Side-chain changes in a minibinder against a PAS domain

The surface covered by the binder lay on a PAS domain-containing protein from Alphaproteobacteria. It combined exposed hydrophobic side chains from short helices and neighbouring strands with a few charged and polar groups. The binder was a helical protein of 82 residues. All structures and binding effects described here were calculated, and only experiments could confirm them.

Target sequence: MIVTNRHTGADFRLPHADQVQVDTFPAESPVVALYRYWQSIVPEPGALPGRQHLDPLDIDTAAMPWMFFMDVLREADGTYDYLYRVVGTGNVALVGKDATGKRANDAFGRVHSAFVLGTFDQTVESAVPTFWIGGAPHERFGDIILHRALFPMAGDGRTVDMLLCIAVPWPVP

Starting binder: GLSAEQFQRLVEDAFQIFEALFGPDRFPDATPEQKEAFAAEYREVILAFLAKLFEKGDPDDPEVQALKAKVRDVFDRYDALQ

The predicted pose of the binder on its target:
């Protein structure tokens, strides 16, 4: 989303991202490392990995500060919400808040919640990984480019019940 | 390499991930004392594993693998309380 500063005429991009394919990322990106890990724990072709397949000892430590994951909450009206279980310390620094234990609708400002929830919803509904690159001015980090990926997880192999996610500034600070 | 501060934050992130995946809700029959003892022991062995991984720079190093196995043994012992 673009907002024009009426004093300077400069355009600002609010937190946003374009959906991309994984091969858009540099090979050394922590997104690529986490994707390869997610692929390695798929229990059989066509199935999603579940939380029971995750082993934190096998996750690339470069990804850990930028990881977050959430339970998928399926509401009675057919919509989704998300309960943050982990927010890495790097993501806390990016956002300025620790959303752990909070619902996604409550954790972000309206603009971030609308866009961010859309990417979560898409990943739940498609049941395939989604990859995003976007940029925005940031008060503490300057102009940032975020490498983002969302990986669906399902304890039963089919019904997405968790999103394993990463949002990392590039280059990594 | 990582600074001491960066290493400490990495350890904190690792423990967050562990608690979300293997926290008290996964072991409802464990007492609060058992959960606290598990968390302390597991934290200690994870620290040793991460420190050795940082020192060696090679996840396939025999000493790194031995510590990884120790972390898994602690988890397996706690899991057996179910």
């Amino acid at each position: 989303m673009i907002v024009t500063n009426r004093h300077t005429g400069a355009d600002f991009r609010l937190p946003h991202a374009d959906q991309v394919q994984v091969d858009t990322f540099p090979a050394e990106s922590p997104v690529v490392a986490l994707y390869r890990y997610w692929q390695s724990i798929v229990p059989e072709p066509g199935a999603l990995p579940g939380r029971q397949h995750l082993d934190p000892l096998d996750i690339d430590t470069a990804a850990m500060p930028w990881m977050f994951f959430m339970d998928v909450l399926r509401e009675a009206d057919g919509t989704y919400d998300y309960l943050y279980r982990v927010v890495g310390t790097g993501n806390v620094a990016l956002v300025g808040k620790d959303a752990t234990g909070k619902r996604a609708n409550d954790a972000f400002g309206r603009v971030h919640s609308a866009f961010v929830l859309g990417t979560f919803d898409q990943t739940v509904e498609s049941a395939v990984p989604t990859f995003w690159i976007g940029g925005a001015p940031h008060e503490r980090f300057g102009d940032i480019i975020l490498h983002r990926a969302l990986f669906p997880m399902a304890g039963d192999g089919r019904t997405v019940d968790m999103l394993l996610c990463i949002a990392v500034p590039w280059p990594v600070p | 390499g990582l600074s001491a501060e960066q290493f400490q934050r990495l350890v904190e992130d690792a423990f967050q991930i562990f608690e979300a995946l293997f926290g008290p809700d996964r072991f409802p029959d464990a007492t609060p004392e058992q959960k606290e003892a598990f968390a302390a022991e597991y934290r200690e062995v994870i620290l040793a594993f991460l420190a050795k991984l940082f020192e060696k720079g090679d996840p396939d190093d025999p000493e790194v693998q031995a510590l990884k196995a120790k972390v898994r043994d602690v988890f397996d012992r706690y899991d057996a309380l179910q």

At the start, the binder's first helix ran across target Met64, Phe69 and Thr89, while its second and third helices met at target Leu57. Each step altered the best design so far and was compared with it.

Step 1 made the changes I17L, A20R, L21A and F22N in the first helix. The original residues together covered target Leu54, Pro56, Met64, Met67 and Phe69. The variant came out far behind in the prediction, with no reliable binding arrangement. Shrinking or adding polarity to several hydrophobic side chains probably disrupted their shared packing surface.

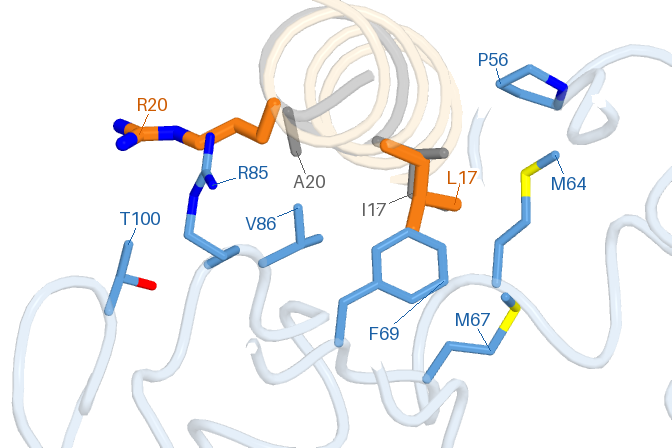
I17L and A20R near target Met64, Met67 and Phe69, with old side chains gray, new ones orange and target residues blue. Dashes in these pictures mark polar contacts in a single prediction; the text goes by what most predictions agree on, which may be fewer bonds.

Step 2 tried K68F alone. Binder Lys68 lay against target Leu57 and formed a salt bridge with target Asp58. The change was predicted to be severely damaging, and the complex could not be modelled with confidence. Lysine offers a flexible hydrocarbon stem and a charged tip, and a rigid, neutral ring presumably could not fill both roles.

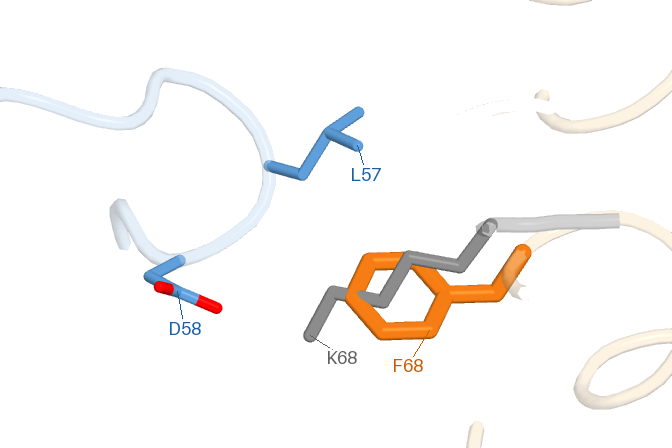
K68F beside target Leu57 and Asp58.

Step 3 combined Q16M, A20I, L50V and K68G. Binder Gln16 touched target Val86 and hydrogen-bonded to the Val87 backbone, Ala20 met target Phe69, Leu50 grazed target Thr61, and Lys68 bridged to target Asp58. The calculation strongly disfavored the set and gave no dependable placement. Losing the lysine again was a plausible cause, though not an isolated one.

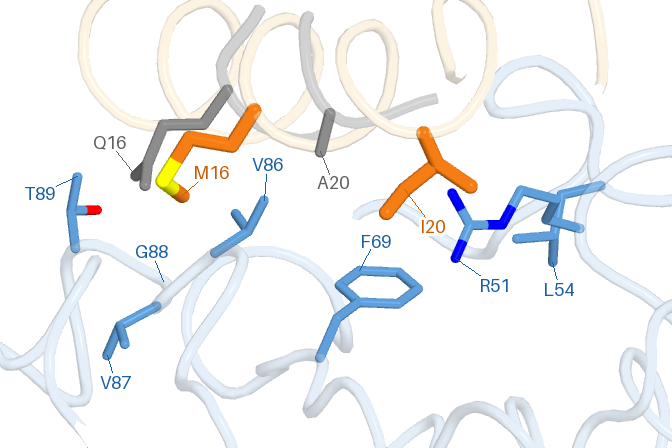
A20I and Q16M near target Phe69, Val86 and Val87.

Step 4 introduced D13N, Q16F, F18L and F22M. Binder Asp13 hydrogen-bonded to target Thr89, Gln16 to the target's Val87 backbone, and Phe22 rested on target Pro56, while Phe18 had no consistent contact. This design was expected to be a much weaker binder. Its position on the target was uncertain, so contacts could not identify the cause.

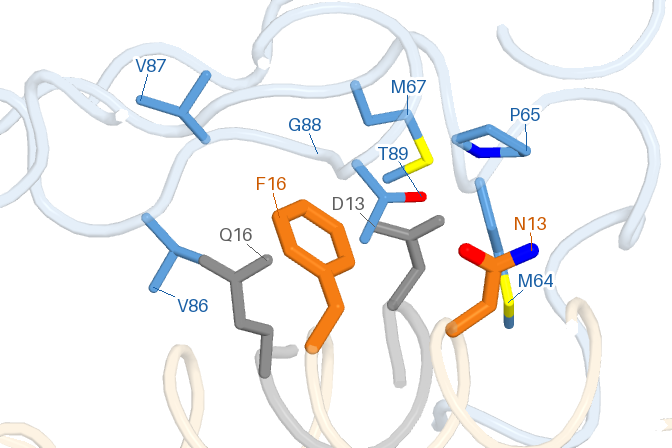
D13N and Q16F near target Met64, Val86 and Thr89.

Step 5 made the single change L50Y in the second helix, where leucine only brushed target Thr61. Tyrosine came out ahead in the prediction. It packed against that threonine, and binder Ile17 gained contact with target Pro56, although Asp13 left target Gly88. The longer aromatic side chain apparently spanned a gap that leucine left open. L50Y was carried forward.

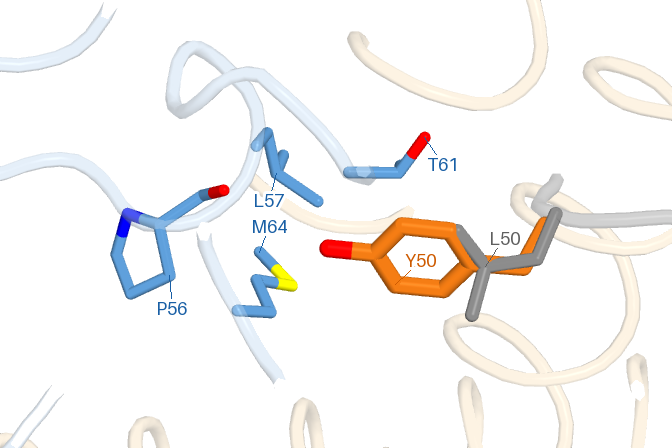
L50Y with target Pro56, Leu57 and Thr61.

Step 6 paired Q16L with A20G. In the updated model, binder Gln16 touched target Val86, and the Ala20 backbone hydrogen-bonded to target Arg51. The pair was predicted to be tolerated, with essentially no difference, and was not kept. Both new residues made only glancing contacts around target Val86, suggesting that the old side chains had contributed little.

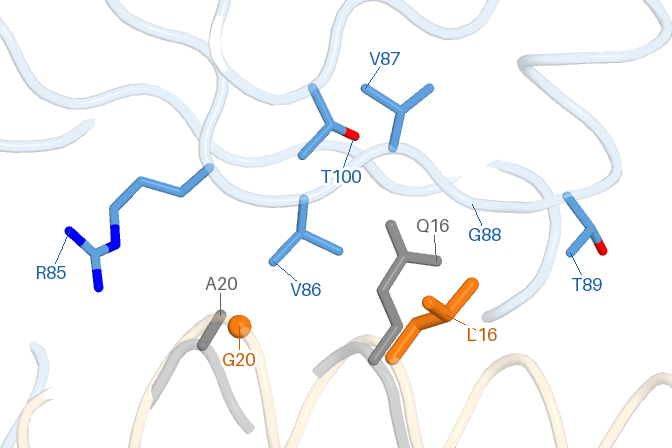
Q16L and A20G near target Arg85, Val86 and Thr89.

Step 7 brought together D13T, I17L, F49S and R72I. Binder Asp13 bonded to target Thr89, Ile17 sat among target Pro56, Met64, Met67 and Phe69, Phe49 covered target Leu57, and Arg72 paired with target Asp55 and Asp58. The result was far inferior by the score and had no trustworthy complex. Removing an aromatic contact and the salt bridges together may have undermined the hold around target Leu57.

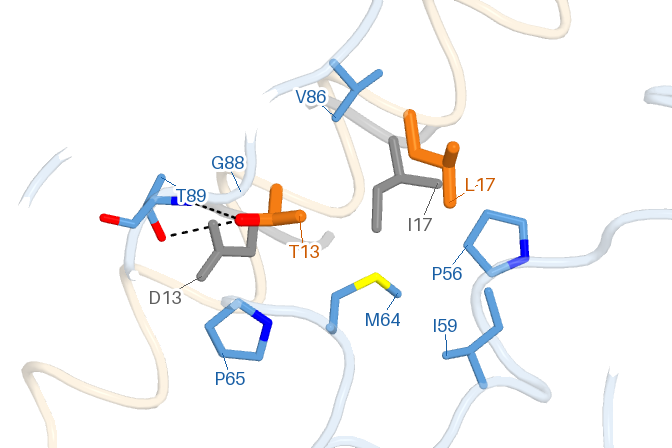
I17L and D13T near target Pro56, Met64 and Thr89.

Step 8 applied D13N, Q16L, A20G and L47R. Binder Asp13 engaged target Met64 and Thr89, Gln16 touched target Val86, the Ala20 backbone bonded to target Arg51, and Leu47 had no stable contact. The calculation favored this combination, and all four changes were kept.

Asn13 preserved the hydrogen bonds to the side chain and backbone of target Thr89, and the Gly20 backbone bonded to target Arg85. Binder Phe22 gained contact with target Arg51, while Arg72 lost its bridge to target Asp58. Leu16 touched only lightly, and Arg47 stayed clear. Since Q16L and A20G had been neutral as a pair, the gain probably involved D13N or L47R. An amide can keep hydrogen bonds without the cost of partly burying a charge, but that explanation was not tested separately.

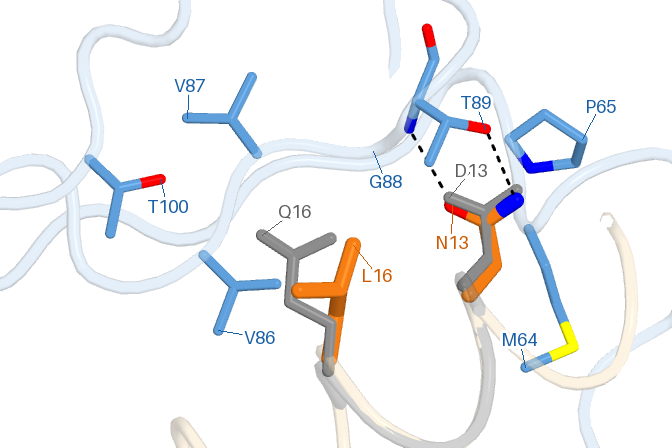
D13N and Q16L near target Met64, Val86 and Thr89.

Step 9 tested E12D, F49L, Y50Q and F54Y. Binder Phe49 and Tyr50 both rested on target Leu57, with Tyr50 also on Thr61, while Glu12 skimmed target Thr89 and Phe54 skimmed target Thr61. The prediction put this variant far behind and could not settle on a bound position. Loss of the adjacent rings at 49 and 50 was the likeliest reason.

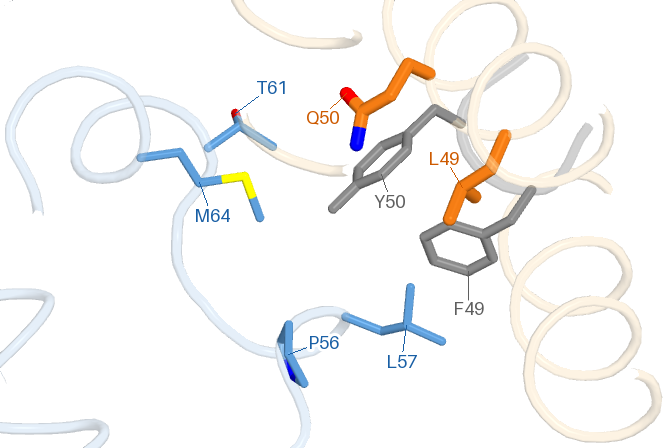
Y50Q and F49L near target Leu57 and Thr61.

Step 10 made L16Y, G20D, L21I and F22D. Binder Leu16 grazed target Val86, the Gly20 backbone bonded to target Arg85, Leu21 lay against target Arg51, Phe69 and Met162, and Phe22 covered target Arg51 and Pro56. Much weaker binding was expected. Asp20 formed salt bridges with both target arginines, but Ile21 reached only target Leu54, Asp22 lost steady contact, and Tyr16 remained peripheral. Exposed charge pairs apparently could not repay the lost hydrophobic packing.

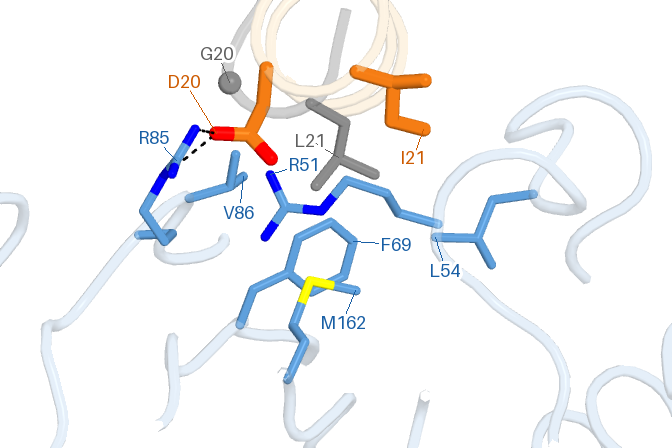
L21I and G20D among target Arg51, Leu54, Phe69 and Arg85.

Step 11 changed only one residue, F18M. In the best design so far, binder Phe18 packed against target Pro56 and Leu57. Methionine was inferior by the score. It retained the proline contact but lost the leucine, and binder Leu21 slipped off target Arg51. A broad ring seemed to cover this patch better than a thin, flexible chain.

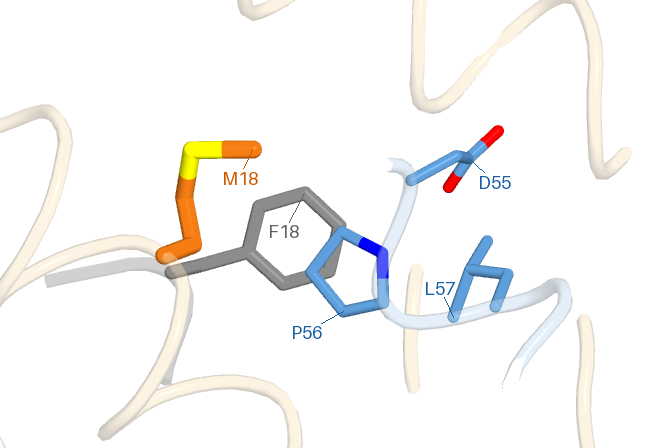
F18M beside target Pro56 and Leu57.

Step 12 combined N13T, L16M, F18L and L21H. Binder Asn13 bonded to target Thr89, Leu16 brushed target Val86, Phe18 covered target Pro56 and Leu57, and Leu21 met target Arg51, Phe69 and Met162. These changes were predicted to be highly damaging. Thr13 and Leu18 kept the main contacts, and Met16 packed on target Val86. However, His21 touched only target Arg51, and binder Phe22 lost its partners. The more polar histidine probably suited the hydrophobic patch poorly.

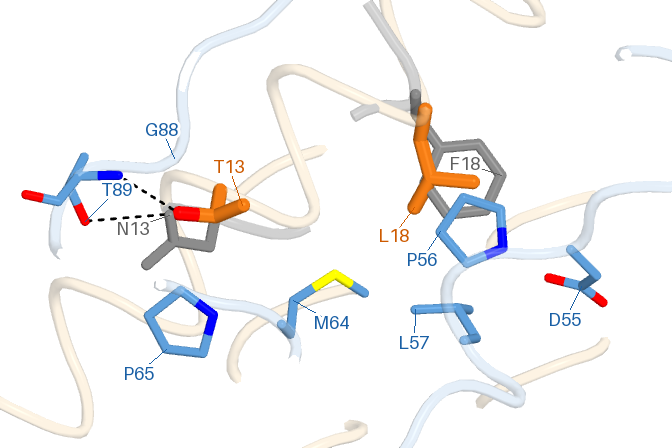
N13T and F18L near target Pro56, Leu57, Met64 and Thr89.

Step 13 tried F18W with Y50I, replacing binder rings that shared target Leu57 and also reached Pro56 and Thr61, respectively. The calculation heavily disfavored the pair. Trp18 touched only target Pro56, and Ile50 made no lasting contact. Both had left target Leu57, which suggested that shape and reach mattered beyond hydrophobicity alone.

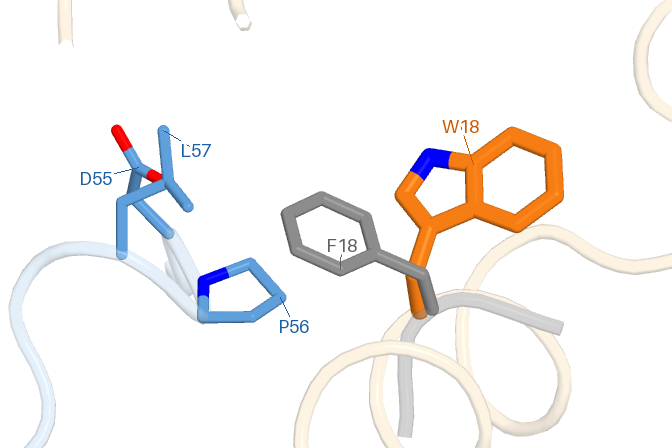
F18W beside target Pro56 and Leu57.

Step 14 introduced F49V and Y50H, where both original binder residues packed against target Leu57 and the tyrosine also met Thr61. The design came out well behind in the prediction, lacking a credible docked structure. The smaller replacements probably left too little nonpolar surface against the leucine.

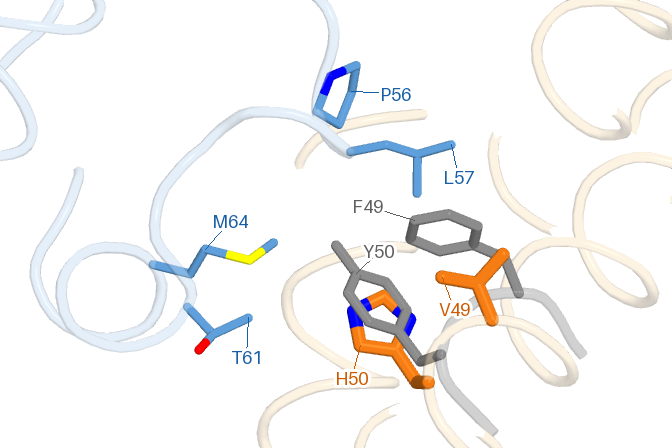
Y50H and F49V near target Leu57 and Thr61.

Step 15 made Y50L and A80D. Binder Tyr50 contacted target Leu57 and Thr61, whereas Ala80 had no regular partner. The variant was expected to be a far weaker binder. Leu50 again merely grazed target Thr61, Asp80 made no steady contact, and binder Leu21 and Phe22 lost target Arg51. This agreed with the value of tyrosine in step 5, although A80D may have contributed.

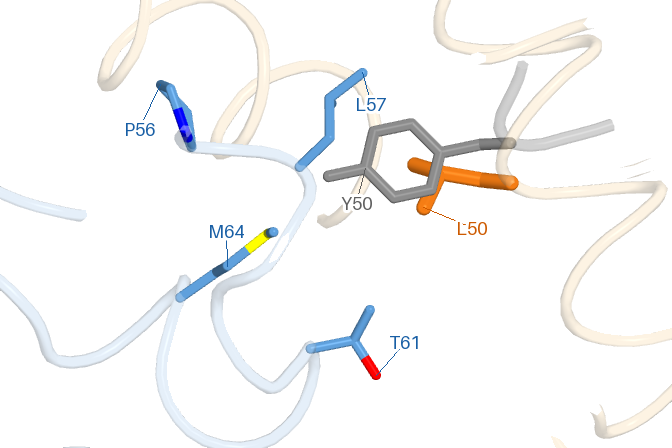
Y50L near target Leu57 and Thr61.

Step 16 paired R9E with D60N. Binder Arg9 lightly touched target Thr89, and Asp60 sat in a loop without consistent target contact. The pair was predicted to be advantageous and was carried forward. Glu9 packed against target Thr89 and hydrogen-bonded to it, while Asn60 remained unengaged and the Gly20 backbone lost its bond to target Arg85. The added hydrogen-bond acceptor offered a plausible explanation, but neither change was tried alone.

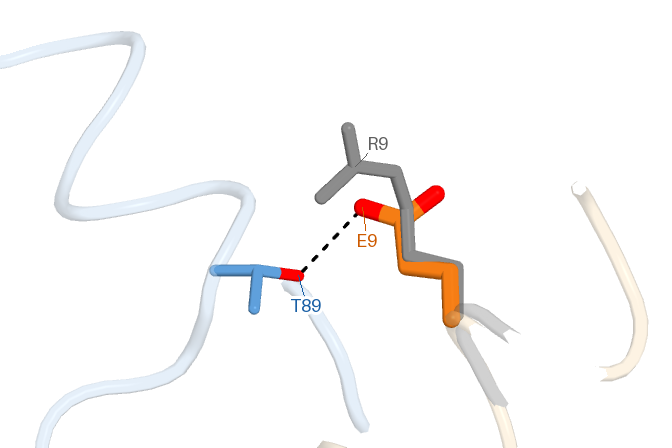
R9E beside target Thr89.

Step 17 tested N13Q and F49M. Binder Asn13 touched target Met64 and Pro65 and bonded to Thr89, while Phe49 lay on target Leu57. The result was greatly inferior by the score. Gln13 kept its hydrogen bonds but lost target Pro65, binder Glu9 lost its bond to target Thr89, and Met49 scarcely reached target Leu57. The longer amide may have displaced the first helix, while methionine supplied less packing than the ring.

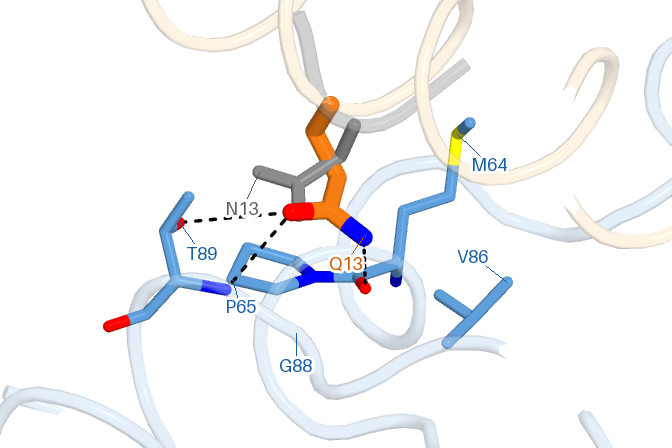
N13Q near target Met64, Pro65 and Thr89.

Step 18 applied L10H, N13A, A14E and Y50E. Binder Leu10 packed on target Thr61, Asn13 bonded to target Thr89, Ala14 skimmed target Met64, and Tyr50 met target Leu57. The calculation strongly disfavored them, leaving the binding geometry unresolved. Removing hydrogen bonds while placing charges beside hydrophobic residues probably harmed several parts of the interface.

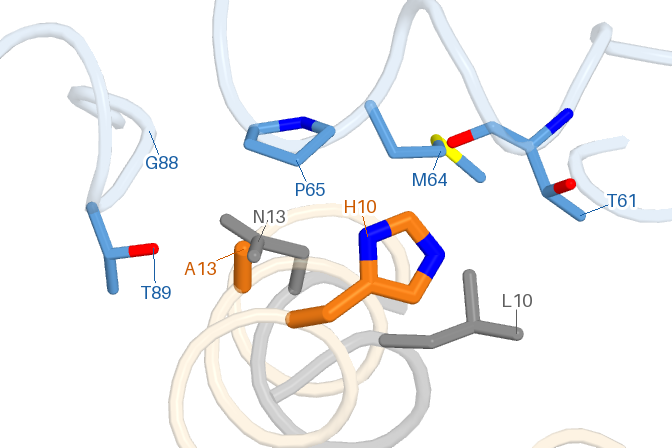
N13A and L10H near target Thr61, Met64 and Thr89.

The best design overall came from step 16 and carried R9E, D13N, Q16L, A20G, L47R, L50Y and D60N. It came out far ahead of the start in the prediction, with a confidently modelled interface.

Final binder: GLSAEQFQELVENAFLIFEGLFGPDRFPDATPEQKEAFAAEYREVIRAFYAKLFEKGDPNDPEVQALKAKVRDVFDRYDALQ

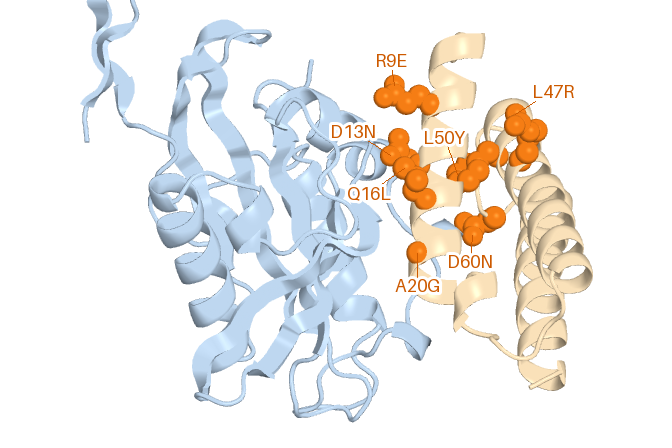
The whole final complex, with the target pale blue, the binder pale orange and side chains that differ from the start as orange spheres.

The predictions favored aromatic cover over target Pro56 and Leu57, supplied by binder Phe18, Phe49 and Tyr50, with Lys68 lying along the leucine and pairing with target Asp58. Single changes directly supported the choices at 18, 50 and 68. Binder Ile17, Leu21 and Phe22 extended the hydrophobic surface across target Met64, Phe69, Met162 and Arg51, though the evidence for them came from combined changes. At target Thr89, the favored design used a short polar side chain at binder position 13 and a glutamate at 9, while positions 16 and 20 accepted leucine and glycine.

The predictions argued against shrinking the aromatic residues, replacing the lysine with a neutral residue, or trading hydrophobic packing for exposed salt bridges. What they favored for this target was a closely fitted nonpolar centre with hydrogen bonds and a charge pair at its edges.